# Designing a minibinder for an Ancylostoma PDZ/DHR/GLGF domain protein

Target sequence: MSYETISVRMNRSDPSIRWGFTLRQQGNRIVVATVDRDSLSDKAGMKSGDEVDTVCGRNAVNMSVNEANSIVDSSYQEVHFNLRRWALSQLFRAETN

Starting minibinder: NVEIVTDDGKLVRIRWFLIRSKKFVTLVAKLIIKGKRVEINQAFDSSVSKEKLKKAGKKMVKEVLKENGIKNVEVPFIPEEKEEQ

Predicted starting complex, target first:
């Protein structure tokens, strides 16, 4: 089915400000697991279920989630992701509840 | 809307937004590149300076243009200001 590519970037003045996302392994790909409401990642437009194509300029296909987390942890003030978002849920039903 | 002419003579359209809340500022660039819509978001904590926002905005758009084969362009930074309720 179709997908859209979303470029998401976050910048923080201090490492005590949390990014607000978590990543999980899904086969040979990394997926955004959670996005805290009203966090940098939420405001940047990251969504749970987004597949990670790149993390901070590095190809994330066949990358372990441990390596991705290490890259994020070593990035003090800014991180960026190229994400792939599939529209399958919207194709099944537009209305929810 | 901002328009820039590419090295091969085609147009790129850019629309900028700066969305401010109590804790965050989100810089949004919506581009049309070779007929394809591209959206770039960058979120900052609210302490970010105007000068850093300008530099970051130009950098992020230049990087996306470069990924699409577009180099050596001046990227104007003229965002629409918006407040979250």
């Amino acid at each position: 089915m179709s997908y859209e590519t979303i470029s998401v970037r976050m910048n923080r003045s201090d490492p005590s400000i949390r990014w607000g996302f978590t990543l999980r392994q899904q086969g040979n790909r990394i997926v955004v697991a959670t996005v805290d409401r009203d966090s940098l990642s939420d405001k940047a437009g990251m969504k749970s279920g987004d597949e990670v194509d790149t993390v901070c300029g590095r190809n994330a296909v066949n990358m372990s989630v441990n390596e991705a987390n290490s890259i994020v942890d070593s990035s003090y003030q800014e991180v960026h992701f190229n994400l792939r978002r599939w529209a399958l849920s919207q194709l099944f039903r537009a209305e929810t509840n | 809307n901002v328009e820039i002419v590419t090295d091969d003579g085609k147009l790129v359209r850019i629309r900028w937004f700066l969305i401010r809340s109590k804790k965050f500022v989100t810089l949004v660039a919506k581009l049309i590149i070779k007929g394809k819509r591209v959206e770039i978001n960058q979120a900052f904590d609210s302490s970010v300076s105007k000068e850093k926002l300008k530099k970051a905005g130009k950098k992020m758009v230049k990087e996306v243009l470069k990924e699409n084969g577009i180099k050596n362009v001046e990227v104007p930074f003229i965002p629409e200001e918006k407040e979250e309720q």

All structures and outcomes here are computer predictions, untested by experiment.

## The binder's strands, helix and loops

Q: Step 1 makes L65I in the binder's helix and P79I in a loop. How does it fare?

A: It ranks lower than the starting design, which stays. Neither position touches the target steadily, before or after. Binder Phe24 loses target Asp38 and other contacts shift, perhaps an indirect effect of altered binder packing.

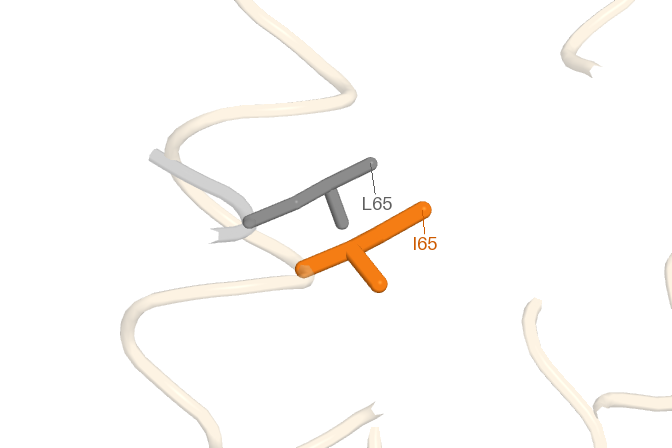
L65I, with no target residue near enough to draw; close-ups show old side chains in gray, new ones in orange and target residues in blue. Throughout, dashed lines are the polar contacts of just the one model drawn; the description keeps to bonds found in a majority of the models.

Q: What do Q42G and F44K, in the binder's fourth strand, do in step 2?

A: They are predicted to be neutral and are not kept. Gly42 gives up most of glutamine's packing against target Arg9, while Lys44 lies against target Asn11 as phenylalanine did. An aromatic ring seems dispensable there.

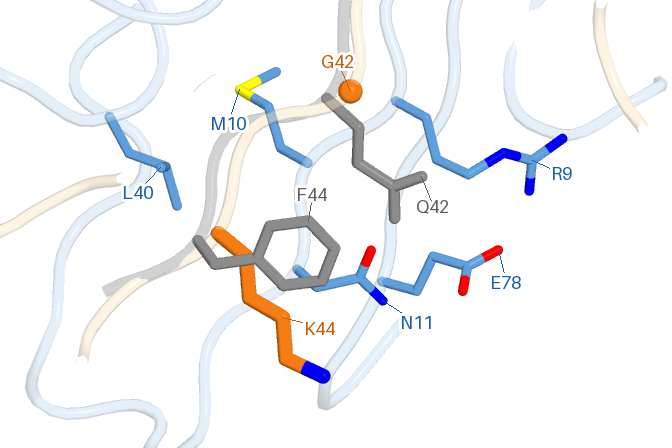
Q42G and F44K, with target Arg9, Met10 and Asn11.

Q: Step 3 pairs F17H in the second strand with K52E in the helix. What happens?

A: The ranking barely moves, so the starting design remains. Binder position 17 has no steady target contact either way. Glu52 loses lysine's hydrogen bond to target Asn11, but binder Gln42 gains one to that residue, possibly compensating.

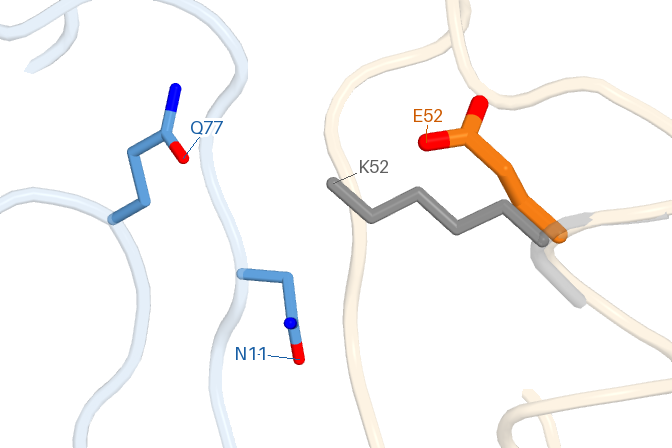
K52E, with target Asn11 and Gln77.

## The paired strands and the neighboring helix

Q: How does step 4, N41R in the fourth strand with M60F in the helix, compare?

A: It ranks higher and becomes the best design so far. Binder Arg41 keeps asparagine's backbone pairing with target Arg9 and packing on target Ala44, and adds a hydrogen bond to the backbone of target Lys43. Binder Phe60 covers target Ser7 as well as Arg9, which methionine already touched. Either larger side chain could explain the gain.

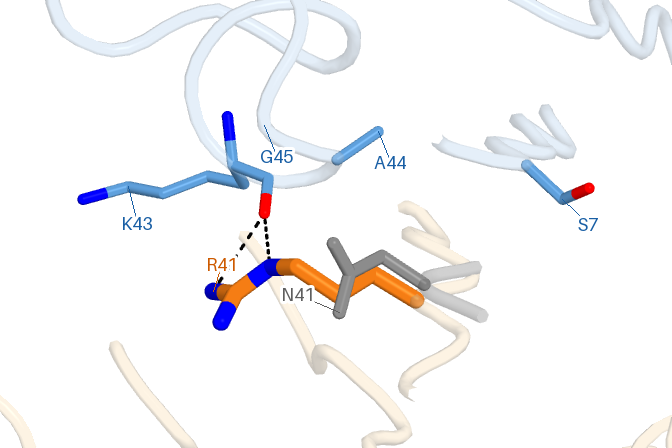
N41R, with target Ser7, Lys43, Ala44 and Gly45.

Q: Step 5 puts two tyrosines in the fourth strand, R41Y and D45Y. What is the result?

A: The variant is a much poorer predicted binder and is dropped. Tyr41 gains packing on target Ile6, Val8 and Gly45 but loses the bond to target Lys43. Tyr45 rests on target Arg12 and Ile17, without aspartate's hydrogen bonds to target Asn11 and Ser13. Added packing apparently cannot replace those polar contacts.

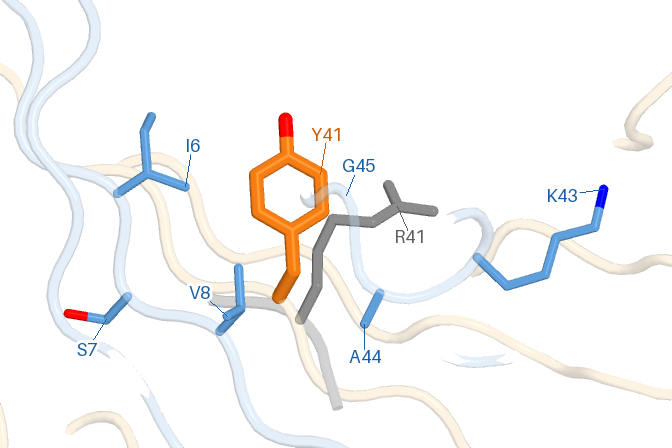
R41Y, with target Ile6, Val8, Ala44 and Gly45.

Q: What about R41M and F60Y in step 6?

A: The pair ranks about level and is not adopted. Binder Met41 only grazes the target, while binder Tyr60 still packs on target Arg9 and hydrogen-bonds to target Ser7. Either arginine is dispensable here or the new hydroxyl offsets its loss.

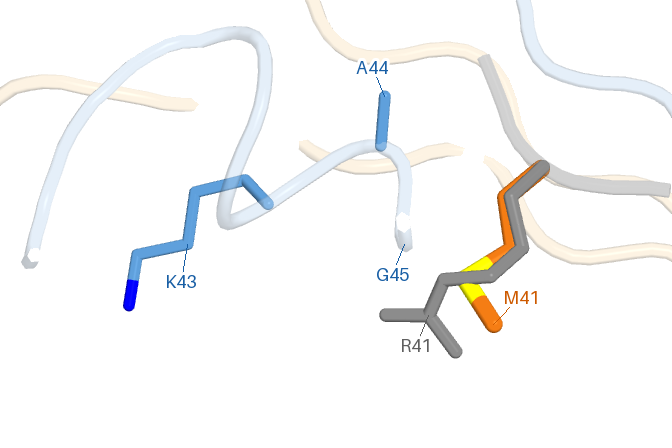
R41M, with target Lys43, Ala44 and Gly45.

Q: Step 7 makes V5L in the first strand and D7E in a loop. Do they matter?

A: They are predicted to be neutral and are left behind. Both mutations are conservative, and neither position has a steady target contact before or after.

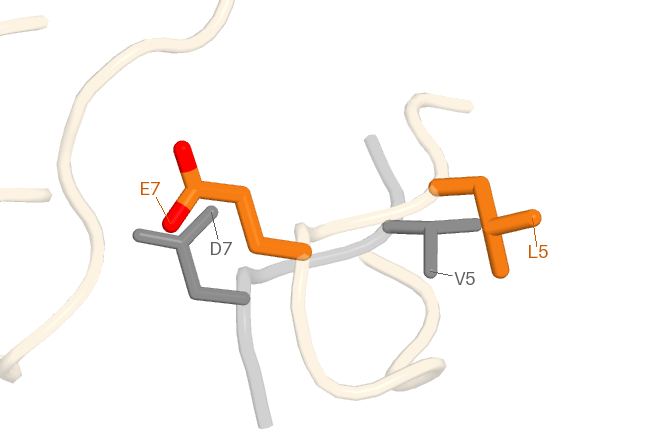
V5L and D7E, with no target residue close enough to show.

Q: Where does step 8, D45A with F60Y, leave the design?

A: It is far less likely to bind, by the model, and is discarded. Binder Ala45 merely brushes target Asn11, losing the bonds to target Ser13 and the packing on Ile17. Binder Tyr60 touches target Arg9 but not Ser7. Since F60Y was tolerated in step 6, removing aspartate is the likelier cause.

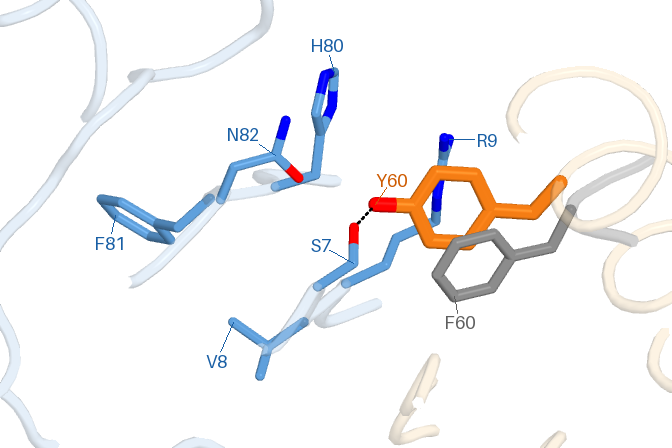
F60Y, with target Ser7, Val8 and Arg9.

Q: Step 9 combines I19L in the second strand with E63W in the helix. How does it rank?

A: It is superior by the score and becomes the best design so far. Binder Trp63 trades glutamate's salt bridge with target Arg9 for packing across target Ser7, Val8 and Arg9. Binder Glu67 gains a hydrogen bond to target Ser7, while binder Phe60 leaves Arg9. A broad ring plausibly suits this exposed strand, although binder Leu19, which makes no steady target contact, may also contribute.

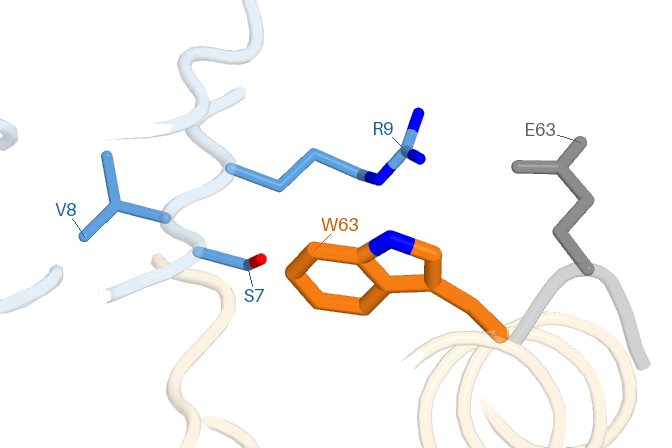
E63W, with target Ser7, Val8 and Arg9.

## Along the target's strand and loop

Q: What follows from D45N and the helix mutation E67D in step 10?

A: The design ranks far lower, and both are rejected. Binder Asn45 keeps aspartate's hydrogen bonds but lacks its charge, and binder Ser47 loses its bond to target Ser13. The shorter Asp67 no longer reaches target Ser7, and binder Trp63 loses target Ser7 and Val8. Either mutation could be responsible.

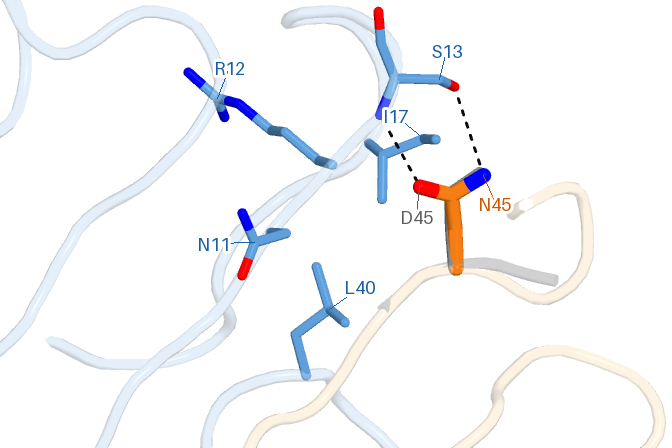
D45N, with target Asn11, Arg12, Ser13 and Ile17.

Q: Step 11 tries R41N with D45S. What does the model say?

A: They are predicted to be strongly deleterious and are not kept. Binder Asn41 retains the strand pairing but loses the bond to target Lys43. Of aspartate's contacts, binder Ser45 keeps just a hydrogen bond to target Ser13. The pose shifts, suggesting that one bond there is too little to hold it.

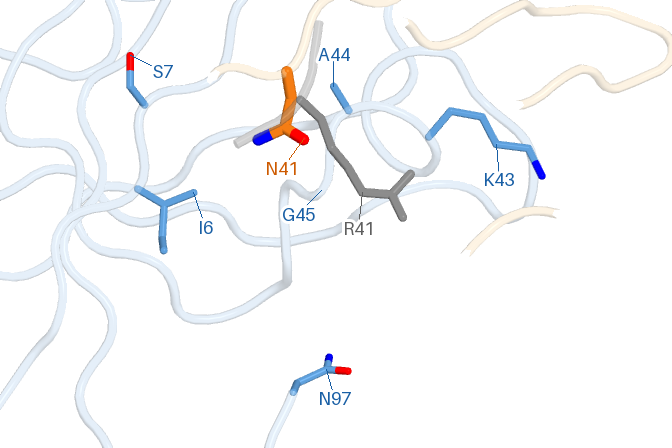
R41N, with target Ser7, Lys43, Ala44 and Gly45.

Q: How do the neighboring strand mutations I40V and R41M fare in step 12?

A: The variant is far inferior by the score and is set aside. Binder Val40 loses isoleucine's faint contact with target Ser7, and Met41 keeps only the packing on target Ala44. Binder Trp63 and Glu67 also lose contacts. R41M was tolerated in step 6, so valine or the changed surroundings may account for the difference.

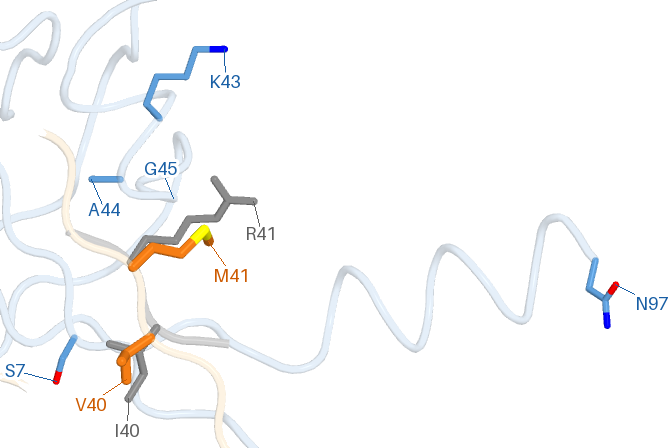
R41M and I40V, with target Ser7, Lys43 and Ala44.

Q: Step 13 changes the fourth strand with E39R and D45Y. What is the outcome?

A: It ranks far lower and is dropped. The model cannot place the binder confidently, so no new contacts can be read. Binder Glu39 had no steady target contact, which makes the loss of Asp45's hydrogen bonds the more plausible explanation.

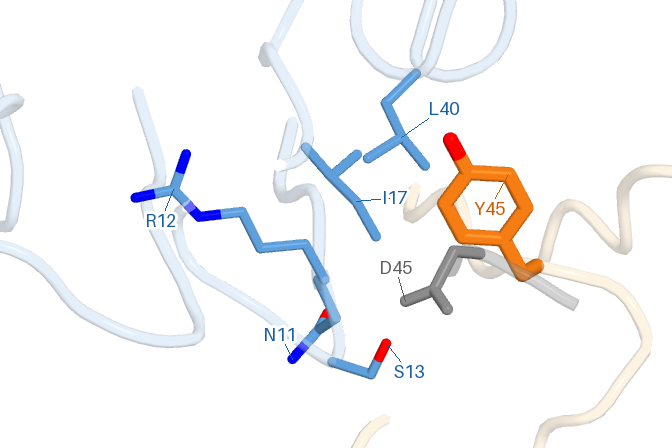
D45Y, with target Asn11, Arg12, Ser13 and Ile17.

Q: What is the effect of step 14, E67S in the helix with E84I in the fifth strand?

A: It gives a poorer predicted binder, and neither mutation stays. Binder Ser67 loses the hydrogen bond to target Ser7, and uncharged Ile84 cannot keep the salt bridge with target Lys43. Binder Trp63 also leaves target Val8 and Arg9. One or both glutamates may help steady the interface.

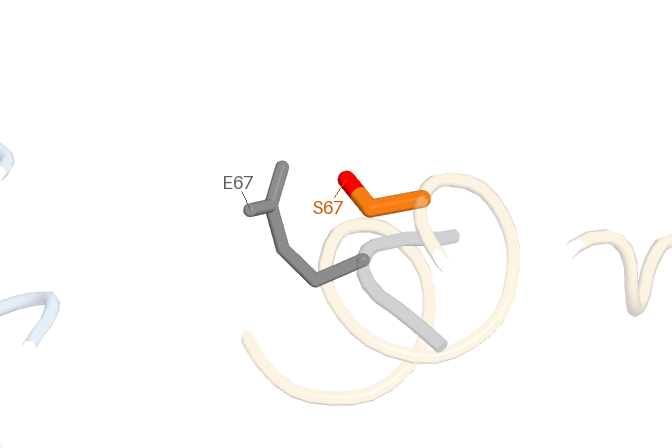
E67S, with the old binder laid onto the new pose and no target residue within drawing range.

Q: Step 15 introduces E39Y and Q42E in the fourth strand. How does it compare?

A: It is much less likely to bind, by the model, and is rejected. Binder Tyr39 gains backbone pairing with target Ser7, and binder Glu42 adds a salt bridge with target Arg9 to glutamine's contacts. However, binder Trp63 loses all its packing on the target, which may outweigh the new bonds.

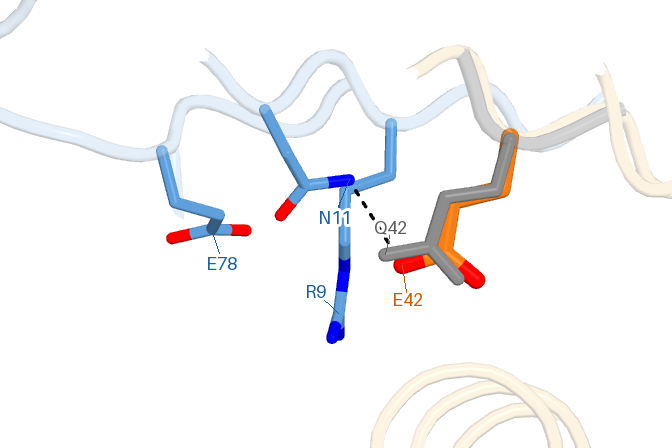
Q42E, with target Arg9, Asn11 and Glu78.

## Around the target's helix and nearby contacts

Q: What do R41F and W63Q do in step 16?

A: They are predicted to be highly deleterious and are not carried forward. Binder Phe41 preserves the strand pairing but cannot hydrogen-bond to target Lys43 as arginine did. Binder Gln63 has no steady target contact, and binder Lys23 and Phe24 lose target Asp38. The result fits a role for tryptophan without isolating it.

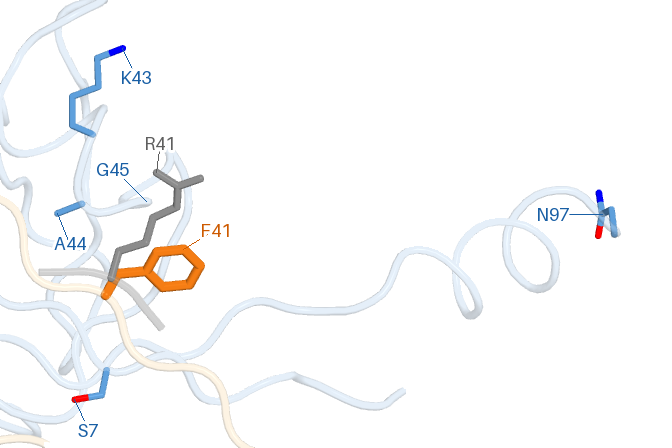
R41F, with target Ser7, Lys43 and Ala44.

Q: Step 17 makes D45F and E84L. How does it rank?

A: It ranks far lower, leaving the best design so far unchanged. Binder Phe45 packs on target Ile17 and Leu40 but forms none of aspartate's hydrogen bonds. Binder Leu84 forfeits the salt bridge with target Lys43. Hydrophobic side chains seem poor substitutes for this acidic pair.

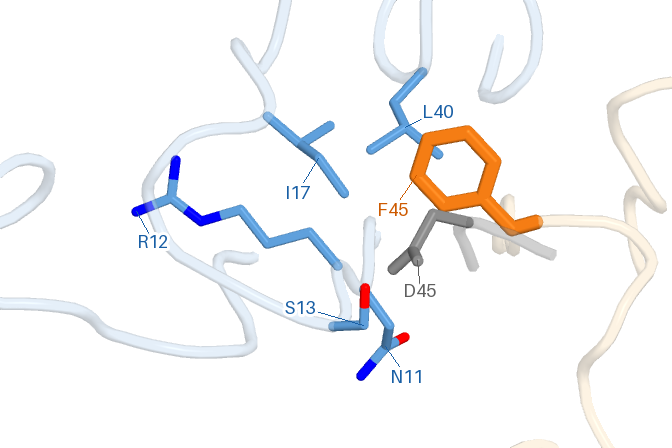
D45F, with target Ser13, Ile17 and Leu40.

Q: What happens in step 18, with F24M in the third strand and D45V?

A: The variant is a far poorer predicted binder and is discarded. Its position on the target is too uncertain to interpret. It gives up both the Phe24 ring, which lay across target Asp38, Ser39, Leu40 and Lys43, and the Asp45 carboxylate, so their effects cannot be separated.

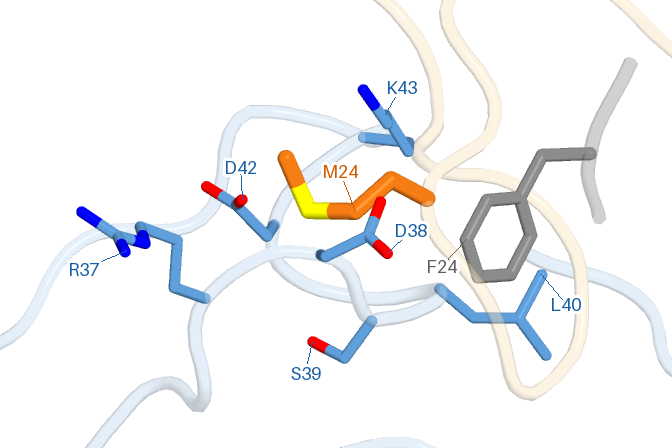
F24M laid onto the earlier design's pose, with target Asp38, Ser39, Leu40 and Lys43.

## What this target wants from a binder

The best design comes from step 9 and carries I19L, N41R, M60F and E63W. It ranks far higher than the start, with a confidently predicted interface.

Its sequence: NVEIVTDDGKLVRIRWFLLRSKKFVTLVAKLIIKGKRVEIRQAFDSSVSKEKLKKAGKKFVKWVLKENGIKNVEVPFIPEEKEEQ

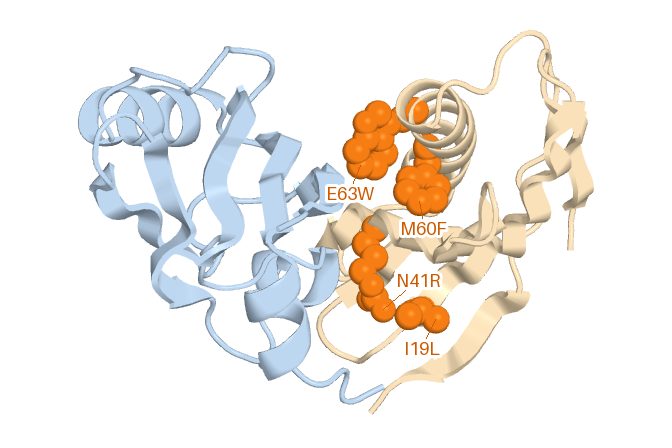
The final complex, with the target in pale blue, the binder in pale orange and side chains that differ from the start as orange spheres.

The predictions favor a binder strand, positions 41 to 45, whose backbone pairs with target Arg9 and Asn11. Small Ala43 fits against the target's helix, and Arg41 reaches the backbone of target Lys43, though methionine was tolerated there once. The clearest preference is for binder Asp45, which hydrogen-bonds to target Ser13 alongside binder Ser47. Every variant replacing it ranks far lower, although each also carries a second mutation.

Beside that strand, the predictions favor a large aromatic at binder position 63, covering target Ser7 to Arg9, and glutamate at 67, reaching target Ser7. Binder Phe24 packs around target Leu40, while binder Lys23 and Glu84 offer opposite charges to target Asp38 and Lys43.

By the model, the changes to avoid are replacing Asp45, even with asparagine, trading the acidic contacts for hydrophobic ones, and adding bonds at the expense of Trp63's packing.